Designing an antibody Fv against the chaperone FimC

Target, chaperone protein FimC from the Klebsiella/Raoultella group (possibly a single domain): MHGDPESAWQQLKFKQAAHRLTVHNPTPYFVSFFTVAVGGKEITEPGMVGPFADKTWPAEGSGTVKWRAINDFGGITDYAQQ

Starting Fv (heavy chain H:, light chain L:, each numbered sequentially; target residues carry no prefix): VH: EVQLQESGPSLVKPSQTLSLTCSVTGDSVSSLAWSWIRKFPGNKLEYMGYIFFYGTTVYHPSLKSRISITRDTSKNQYYLQLNSVTTEDTATYYCARGFLAYWGQGTSVTVSS VL: DIVLTQSPATLSVTPGDSVSLSCRASQSIYMALHWYQQKSHESPRLLIKYATHRLSGIPSRFSGSGSGTDFTLSINSVETEDFGMYFCQQSFNDVFTFGGGTKLEIK

All structures and outcomes here were computed, and no affinity was measured.

1. H:L32Y left predicted affinity essentially unchanged. The CDR-H1 leucine had rested against the target loop at G74, G75 and I76. Tyrosine kept both glycines but lost I76, so the larger ring bought no new contact. The starting design remained the current lead.

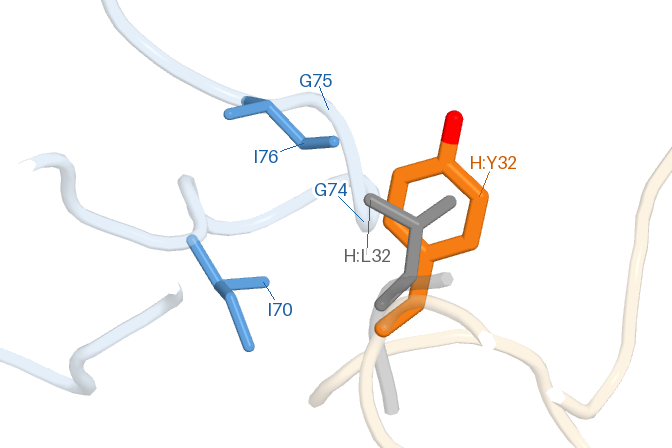
H:L32Y beside target I70 and G74–I76, with the old side chain gray, the new one orange and target residues blue. These views use one predicted model apiece and draw its polar contacts as dashes; the text counts only contacts that most of the models share.

2. With L:S91T, predicted binding stayed about the same. This CDR-L3 serine only grazed F30, and threonine made no consistent contact. Elsewhere H:F99 lost S32, at no evident cost. The edit was not kept.

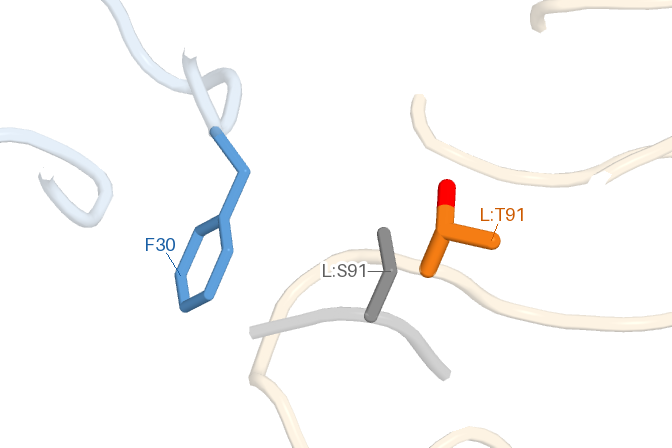
L:S91T near target F30.

3. H:F52K + L:Y50R + L:L55F was predicted to weaken binding greatly, and the complex could not be modelled reliably. H:F52 in CDR-H2 had covered S32, M48 and I70, while L:Y50 in CDR-L2 lay against P5 and Y29 and hydrogen-bonded to D72. L:L55 had no regular partner. Putting flexible, charged side chains on two largely nonpolar patches probably did the damage, though the edits cannot be separated.

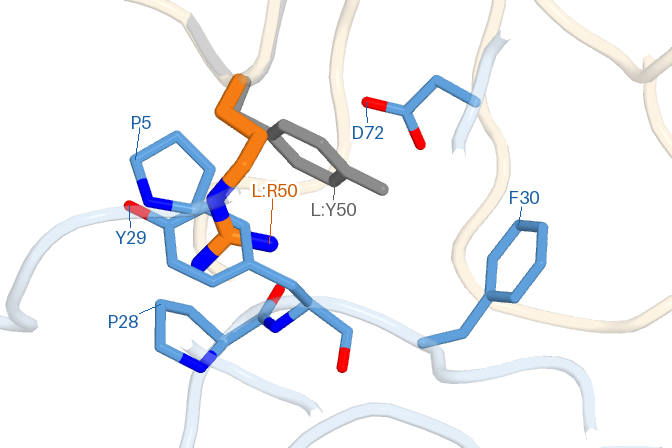
L:Y50R laid onto the earlier pose, with target P5, Y29 and D72.

4. Predicted affinity fell sharply with L:Y50D + L:F92I, again leaving no dependable model. Aspartate could not replace the tyrosine ring against P5 and Y29, and would bring a negative charge near D72. Isoleucine also removed the CDR-L3 ring that had met P51, so either edit may have contributed.

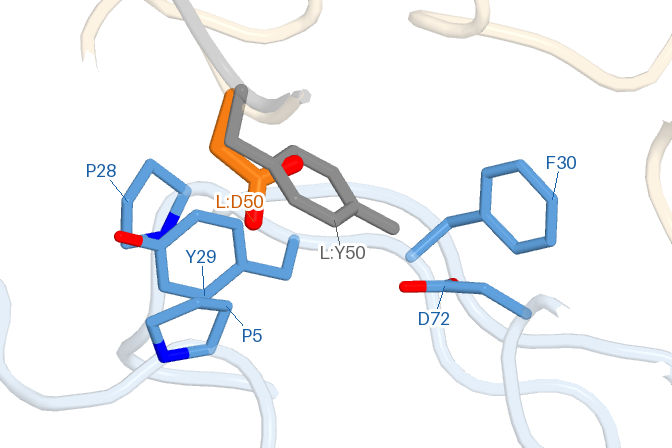
L:Y50D laid onto the earlier pose, with target P5, Y29 and D72.

5. H:A101L + H:Y102A + L:L55Y made no appreciable difference to predicted affinity. In CDR-H3, leucine at H:101 kept the contact with F73 while alanine at H:102 gave it up, and L:55 still had no partner. H:F52 gained G47, but H:L32 lost I76, H:F99 lost S32 and H:T56 lost its hydrogen bond to E45. The H:Y102 ring seemed dispensable in this combination, which was not kept.

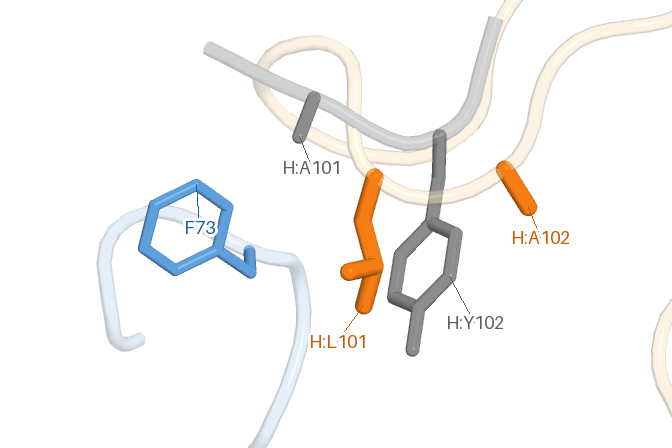
H:A101L + H:Y102A around target F73.

6. Predicted binding was weaker for H:L32N + L:H53Y + L:F92L. Asparagine retained only G74 of the leucine's three partners. L:Y53 kept P5 and added a hydrogen bond to the G3 backbone, and L:L92 still reached P51. Lost nonpolar cover at H:32 is a plausible cause, but was not isolated.

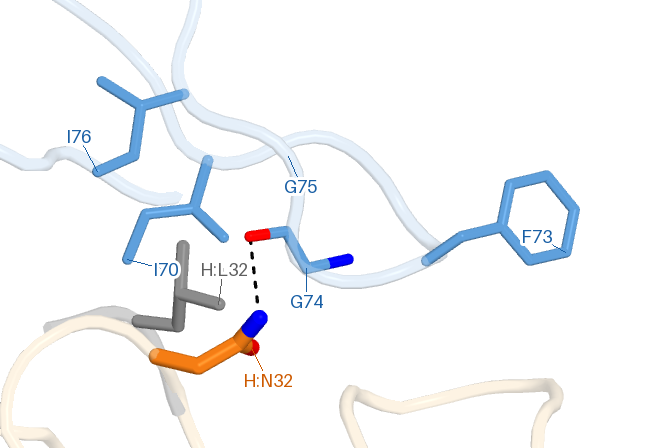
H:L32N beside target G74, G75 and I76.

7. H:R97N + H:F99L + L:Y30S was expected to reduce affinity severely, and gave no trustworthy binding mode. H:R97 had lain along F73 and G74, hydrogen-bonding to the F73 backbone. H:F99 had touched S32 and made a backbone hydrogen bond with D72, and L:Y30 in CDR-L1 had met target F52. Shrinking all three probably removed too much contact surface at once.

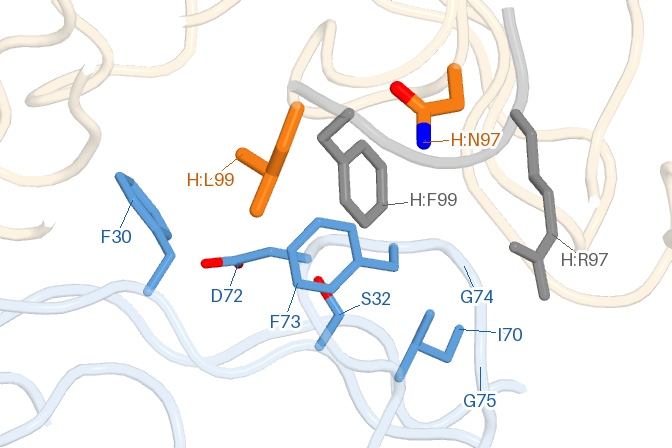
H:F99L + H:R97N with target S32, D72, F73 and G74.

8. H:L32Y + L:S91A held predicted affinity about level. Tyrosine now reached only G74, and alanine brushed F30 as serine had. Together with step 2, this suggested that L:91 contributed little. Neither edit was adopted.

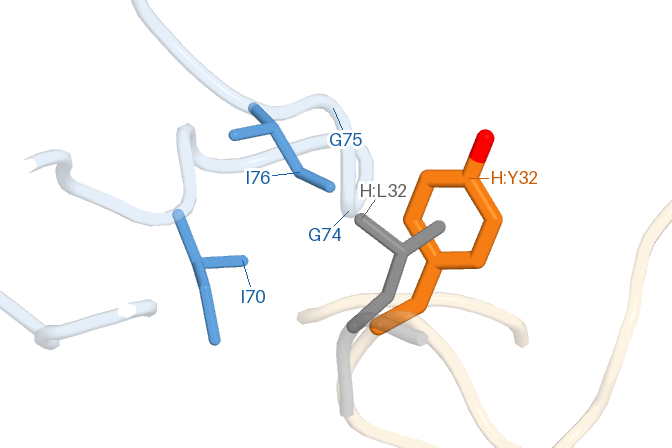
H:L32Y near target G74, G75 and I76.

9. Predicted affinity decreased with H:S31M + H:F99H, and the placement of the Fv became uncertain. H:S31 had only skimmed F34 and I76, so methionine may have crowded that edge. Histidine could in principle keep the backbone bond to D72, but offered a smaller, more polar ring beside S32. Either could account for the loss.

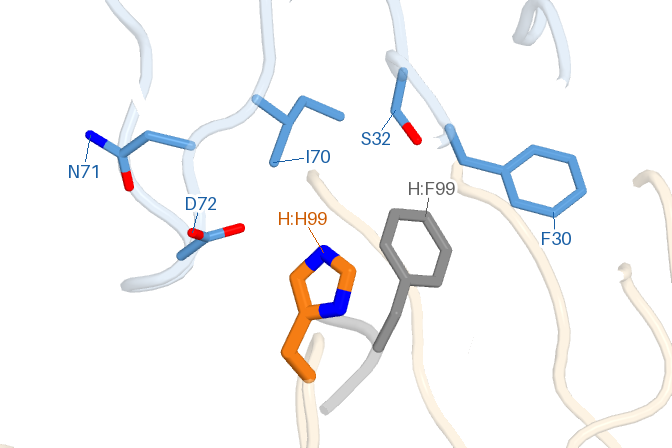
H:F99H with target S32, I70 and D72.

10. For H:G98Y + L:Y50V, predicted binding was much weaker, with no convincing model of the complex. H:G98 sat at the margin of D72, F73 and G74, where a ring may not fit. Valine lacked both the reach and the hydroxyl of L:Y50. All three replacements of that tyrosine had now accompanied large predicted losses, though never as single edits.

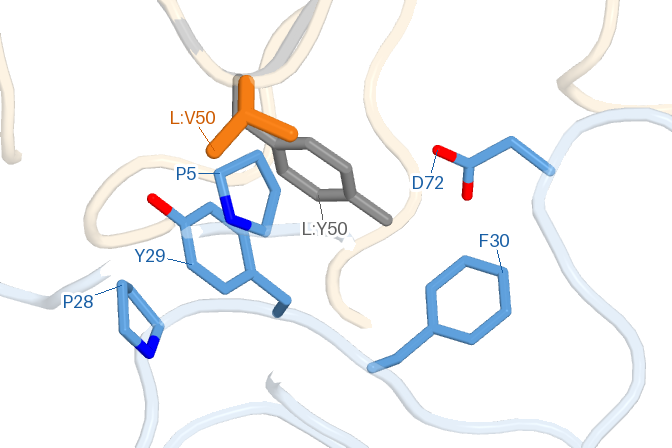
L:Y50V laid onto the earlier pose, with target P5, Y29 and D72.

11. H:S31G + H:Y54P was predicted to strengthen binding, and became the current lead. Glycine stayed in light contact with F34 and I76. Proline kept E45 but gave up the tyrosine's contact with P46 and its hydrogen bond to the G47 backbone, while H:F52 gained G47. The contacts alone do not explain the gain. Proline may have stiffened the CDR-H2 turn, or glycine eased the fit of CDR-H1.

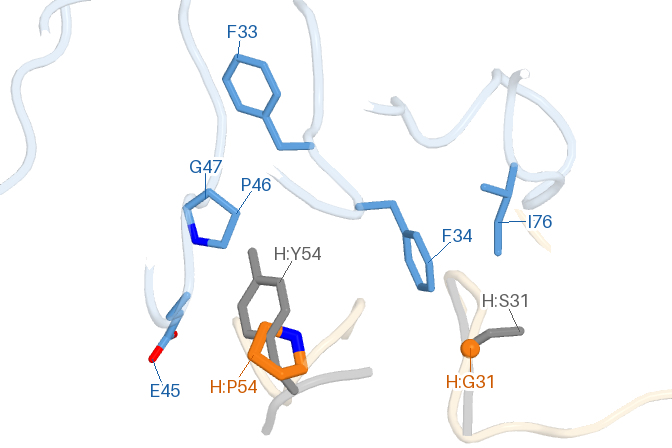
H:Y54P + H:S31G with target F34, E45, P46, G47 and I76.

12. Predicted affinity dropped steeply with H:A101Y + L:Y30A + L:D94I, and no reliable pose emerged. In the current lead, L:Y30 spanned target H2, P28 and F52, a surface alanine could hardly cover. H:A101 had touched F73 and L:D94 had touched F30. As in step 7, losing the L:Y30 ring was one suspect among three.

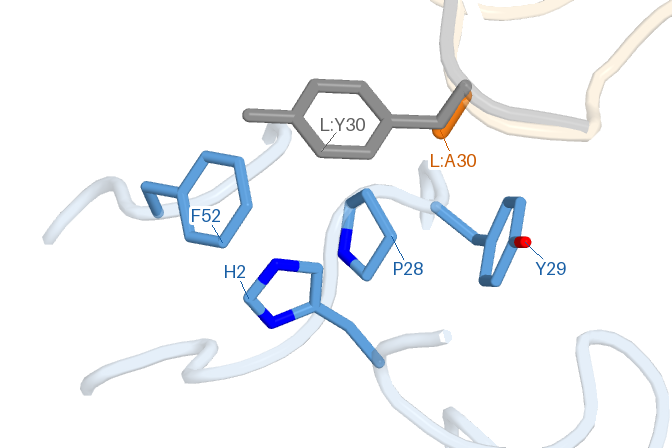
L:Y30A laid onto the earlier pose, with target H2, P28 and F52.

13. H:R97L increased predicted affinity and was carried into the current lead. The arginine's hydrogen bond to the F73 backbone disappeared, and leucine made only glancing contact with F73. The gains appeared at H:L32, which reached F34 and I70 and traded its packing against G74 for a backbone hydrogen bond to it. Removing the long, charged side chain apparently let CDR-H1 settle closer to the target.

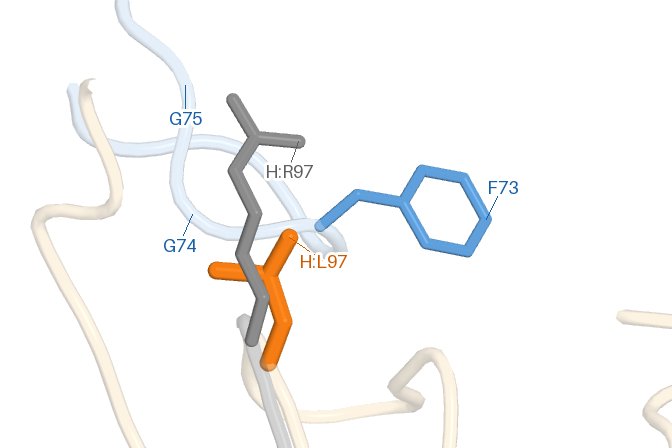
H:R97L beside target F73, G74 and G75.

14. Predicted affinity was far lower with H:F52L + L:S91A. Phenylalanine had spanned S32, G47, M48 and I70, whereas leucine held only M48. H:F99 also lost I70, and L:F92 lost P28. L:A91 still just grazed F30 and had been tolerated in step 8, so the smaller H:52 was the likelier cause in this background.

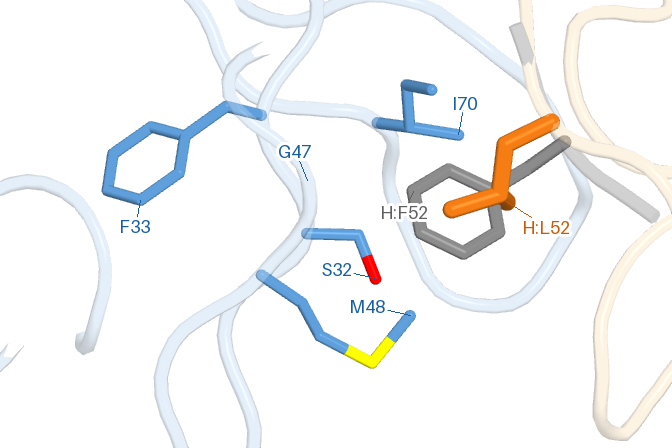
H:F52L with target S32, G47, M48 and I70.

15. H:G55S + L:M31L neither strengthened nor weakened predicted binding noticeably. Serine in CDR-H2 stayed at the fringe of E45, and leucine in CDR-L1 met Y29 as methionine had. The current lead stood.

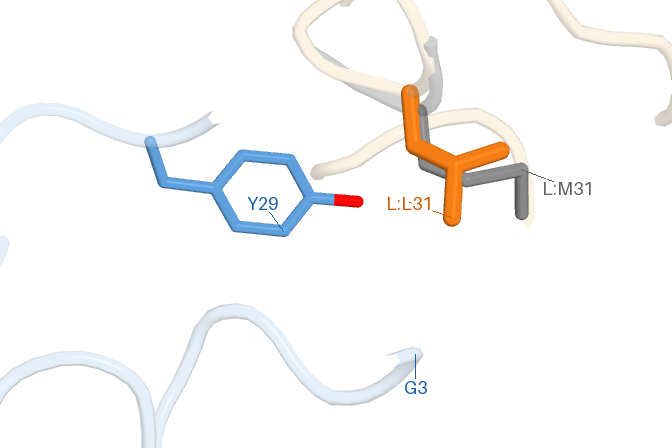
L:M31L near target G3 and Y29.

16. H:L32Y was expected to reduce affinity markedly this time. Tyrosine lost F34, I70, I76 and the backbone bond to G74, lying instead over F73, G74 and G75 as the whole pose shifted. H:Y50 lost M48, and H:F52 lost S32 and G47. New light-chain contacts, including a salt bridge from L:K49 to D72, did not compensate. The closer fit reached in step 13 seemingly left no room for a ring that had been harmless before.

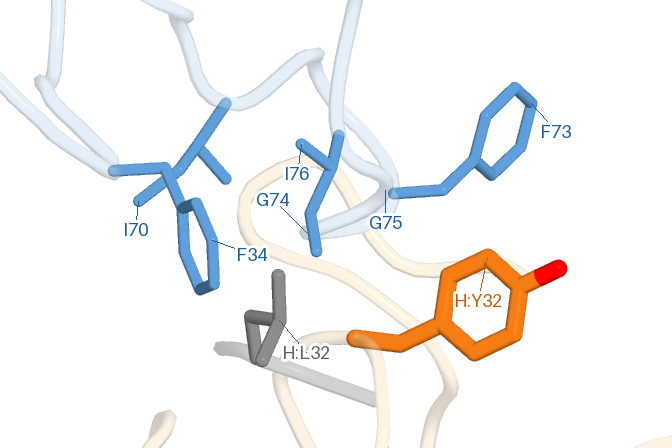
H:L32Y with target F34, I70 and F73–I76.

17. H:G55S alone had little effect on predicted affinity and was not kept. Like glycine, the serine only brushed E45, and its hydroxyl formed no hydrogen bond to the target.

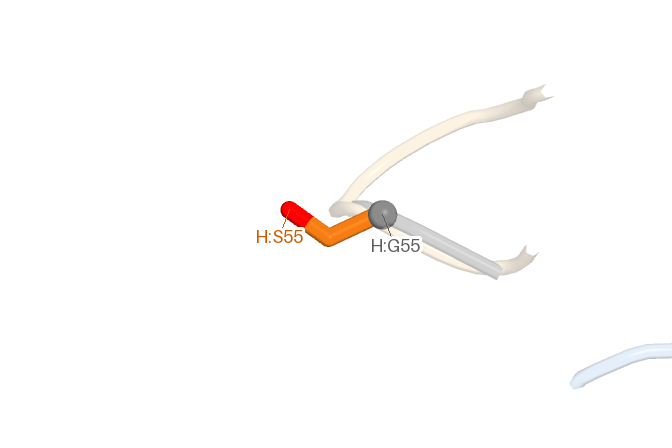
H:G55S, with no target residue close enough to be drawn.

18. With H:L32Y + H:F52L + H:G55S, predicted binding was stronger, and all three edits entered the current lead. Tyrosine now kept F34, I70, I76 and the backbone bond to G74, and added G75. H:L52 gave up S32 and G47 but held M48 and I70, while H:S55 hydrogen-bonded to E45. H:F99 lost I70. None of these edits had helped in earlier steps. Since H:32 and H:52 both bordered I70, shrinking one probably made room for enlarging the other, although the serine's share was not separated out.

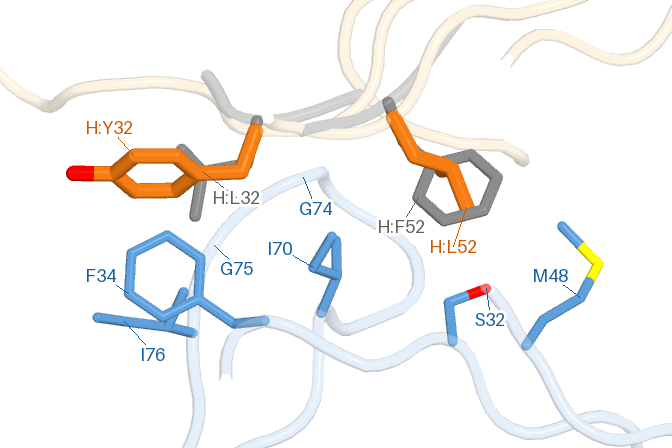
H:L32Y + H:F52L with target F34, M48, I70 and G74–I76.

The best design came from step 18 and carried H:S31G + H:L32Y + H:F52L + H:Y54P + H:G55S + H:R97L, with the light chain unchanged. Its interface was modelled with confidence, and its predicted affinity was far higher than at the start.

Final sequence: VH: EVQLQESGPSLVKPSQTLSLTCSVTGDSVSGYAWSWIRKFPGNKLEYMGYILFPSTTVYHPSLKSRISITRDTSKNQYYLQLNSVTTEDTATYYCALGFLAYWGQGTSVTVSS VL: DIVLTQSPATLSVTPGDSVSLSCRASQSIYMALHWYQQKSHESPRLLIKYATHRLSGIPSRFSGSGSGTDFTLSINSVETEDFGMYFCQQSFNDVFTFGGGTKLEIK

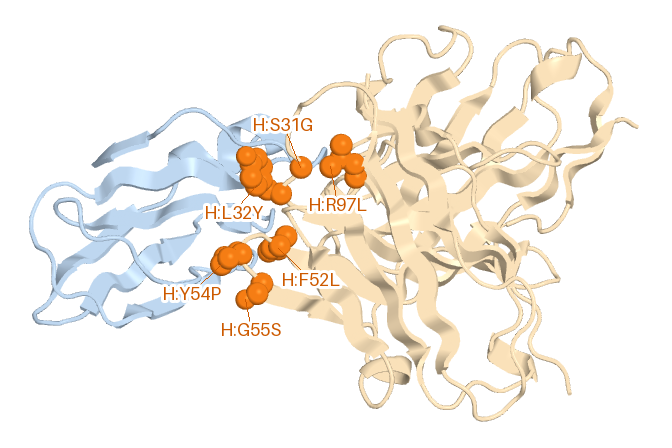
The final complex, with the target pale blue, the binder pale orange and side chains that differ from the start as orange spheres.

On this target, the predictions favor nonpolar cover of F34, M48, I70 and I76, supplied by H:32, H:Y50, H:52 and H:F53. The sizes at H:32 and H:52 are best chosen together. With leucine at H:97, one ring and one leucine fitted in either order, whereas designs with two rings or two leucines had much weaker predicted binding. The D72–G74 loop takes backbone hydrogen bonds from H:32, H:F99 and H:L100, and leucine is preferred to arginine at nearby H:97. Beside E45, the favored arrangement is H:P54 followed by small hydroxyl side chains at H:55 and H:56.

On the light chain, the predictions favor keeping L:Y50 against P5, Y29 and D72, and L:Y30 against P28 and F52. The best design also retained a nonpolar L:92 on P51 and the salt bridge from L:K49 to E6. The changes to avoid, all inferred from combined edits, are charge at H:52 or L:50, loss of the rings at L:30, L:50 or H:99, and bulk at H:31 or H:98.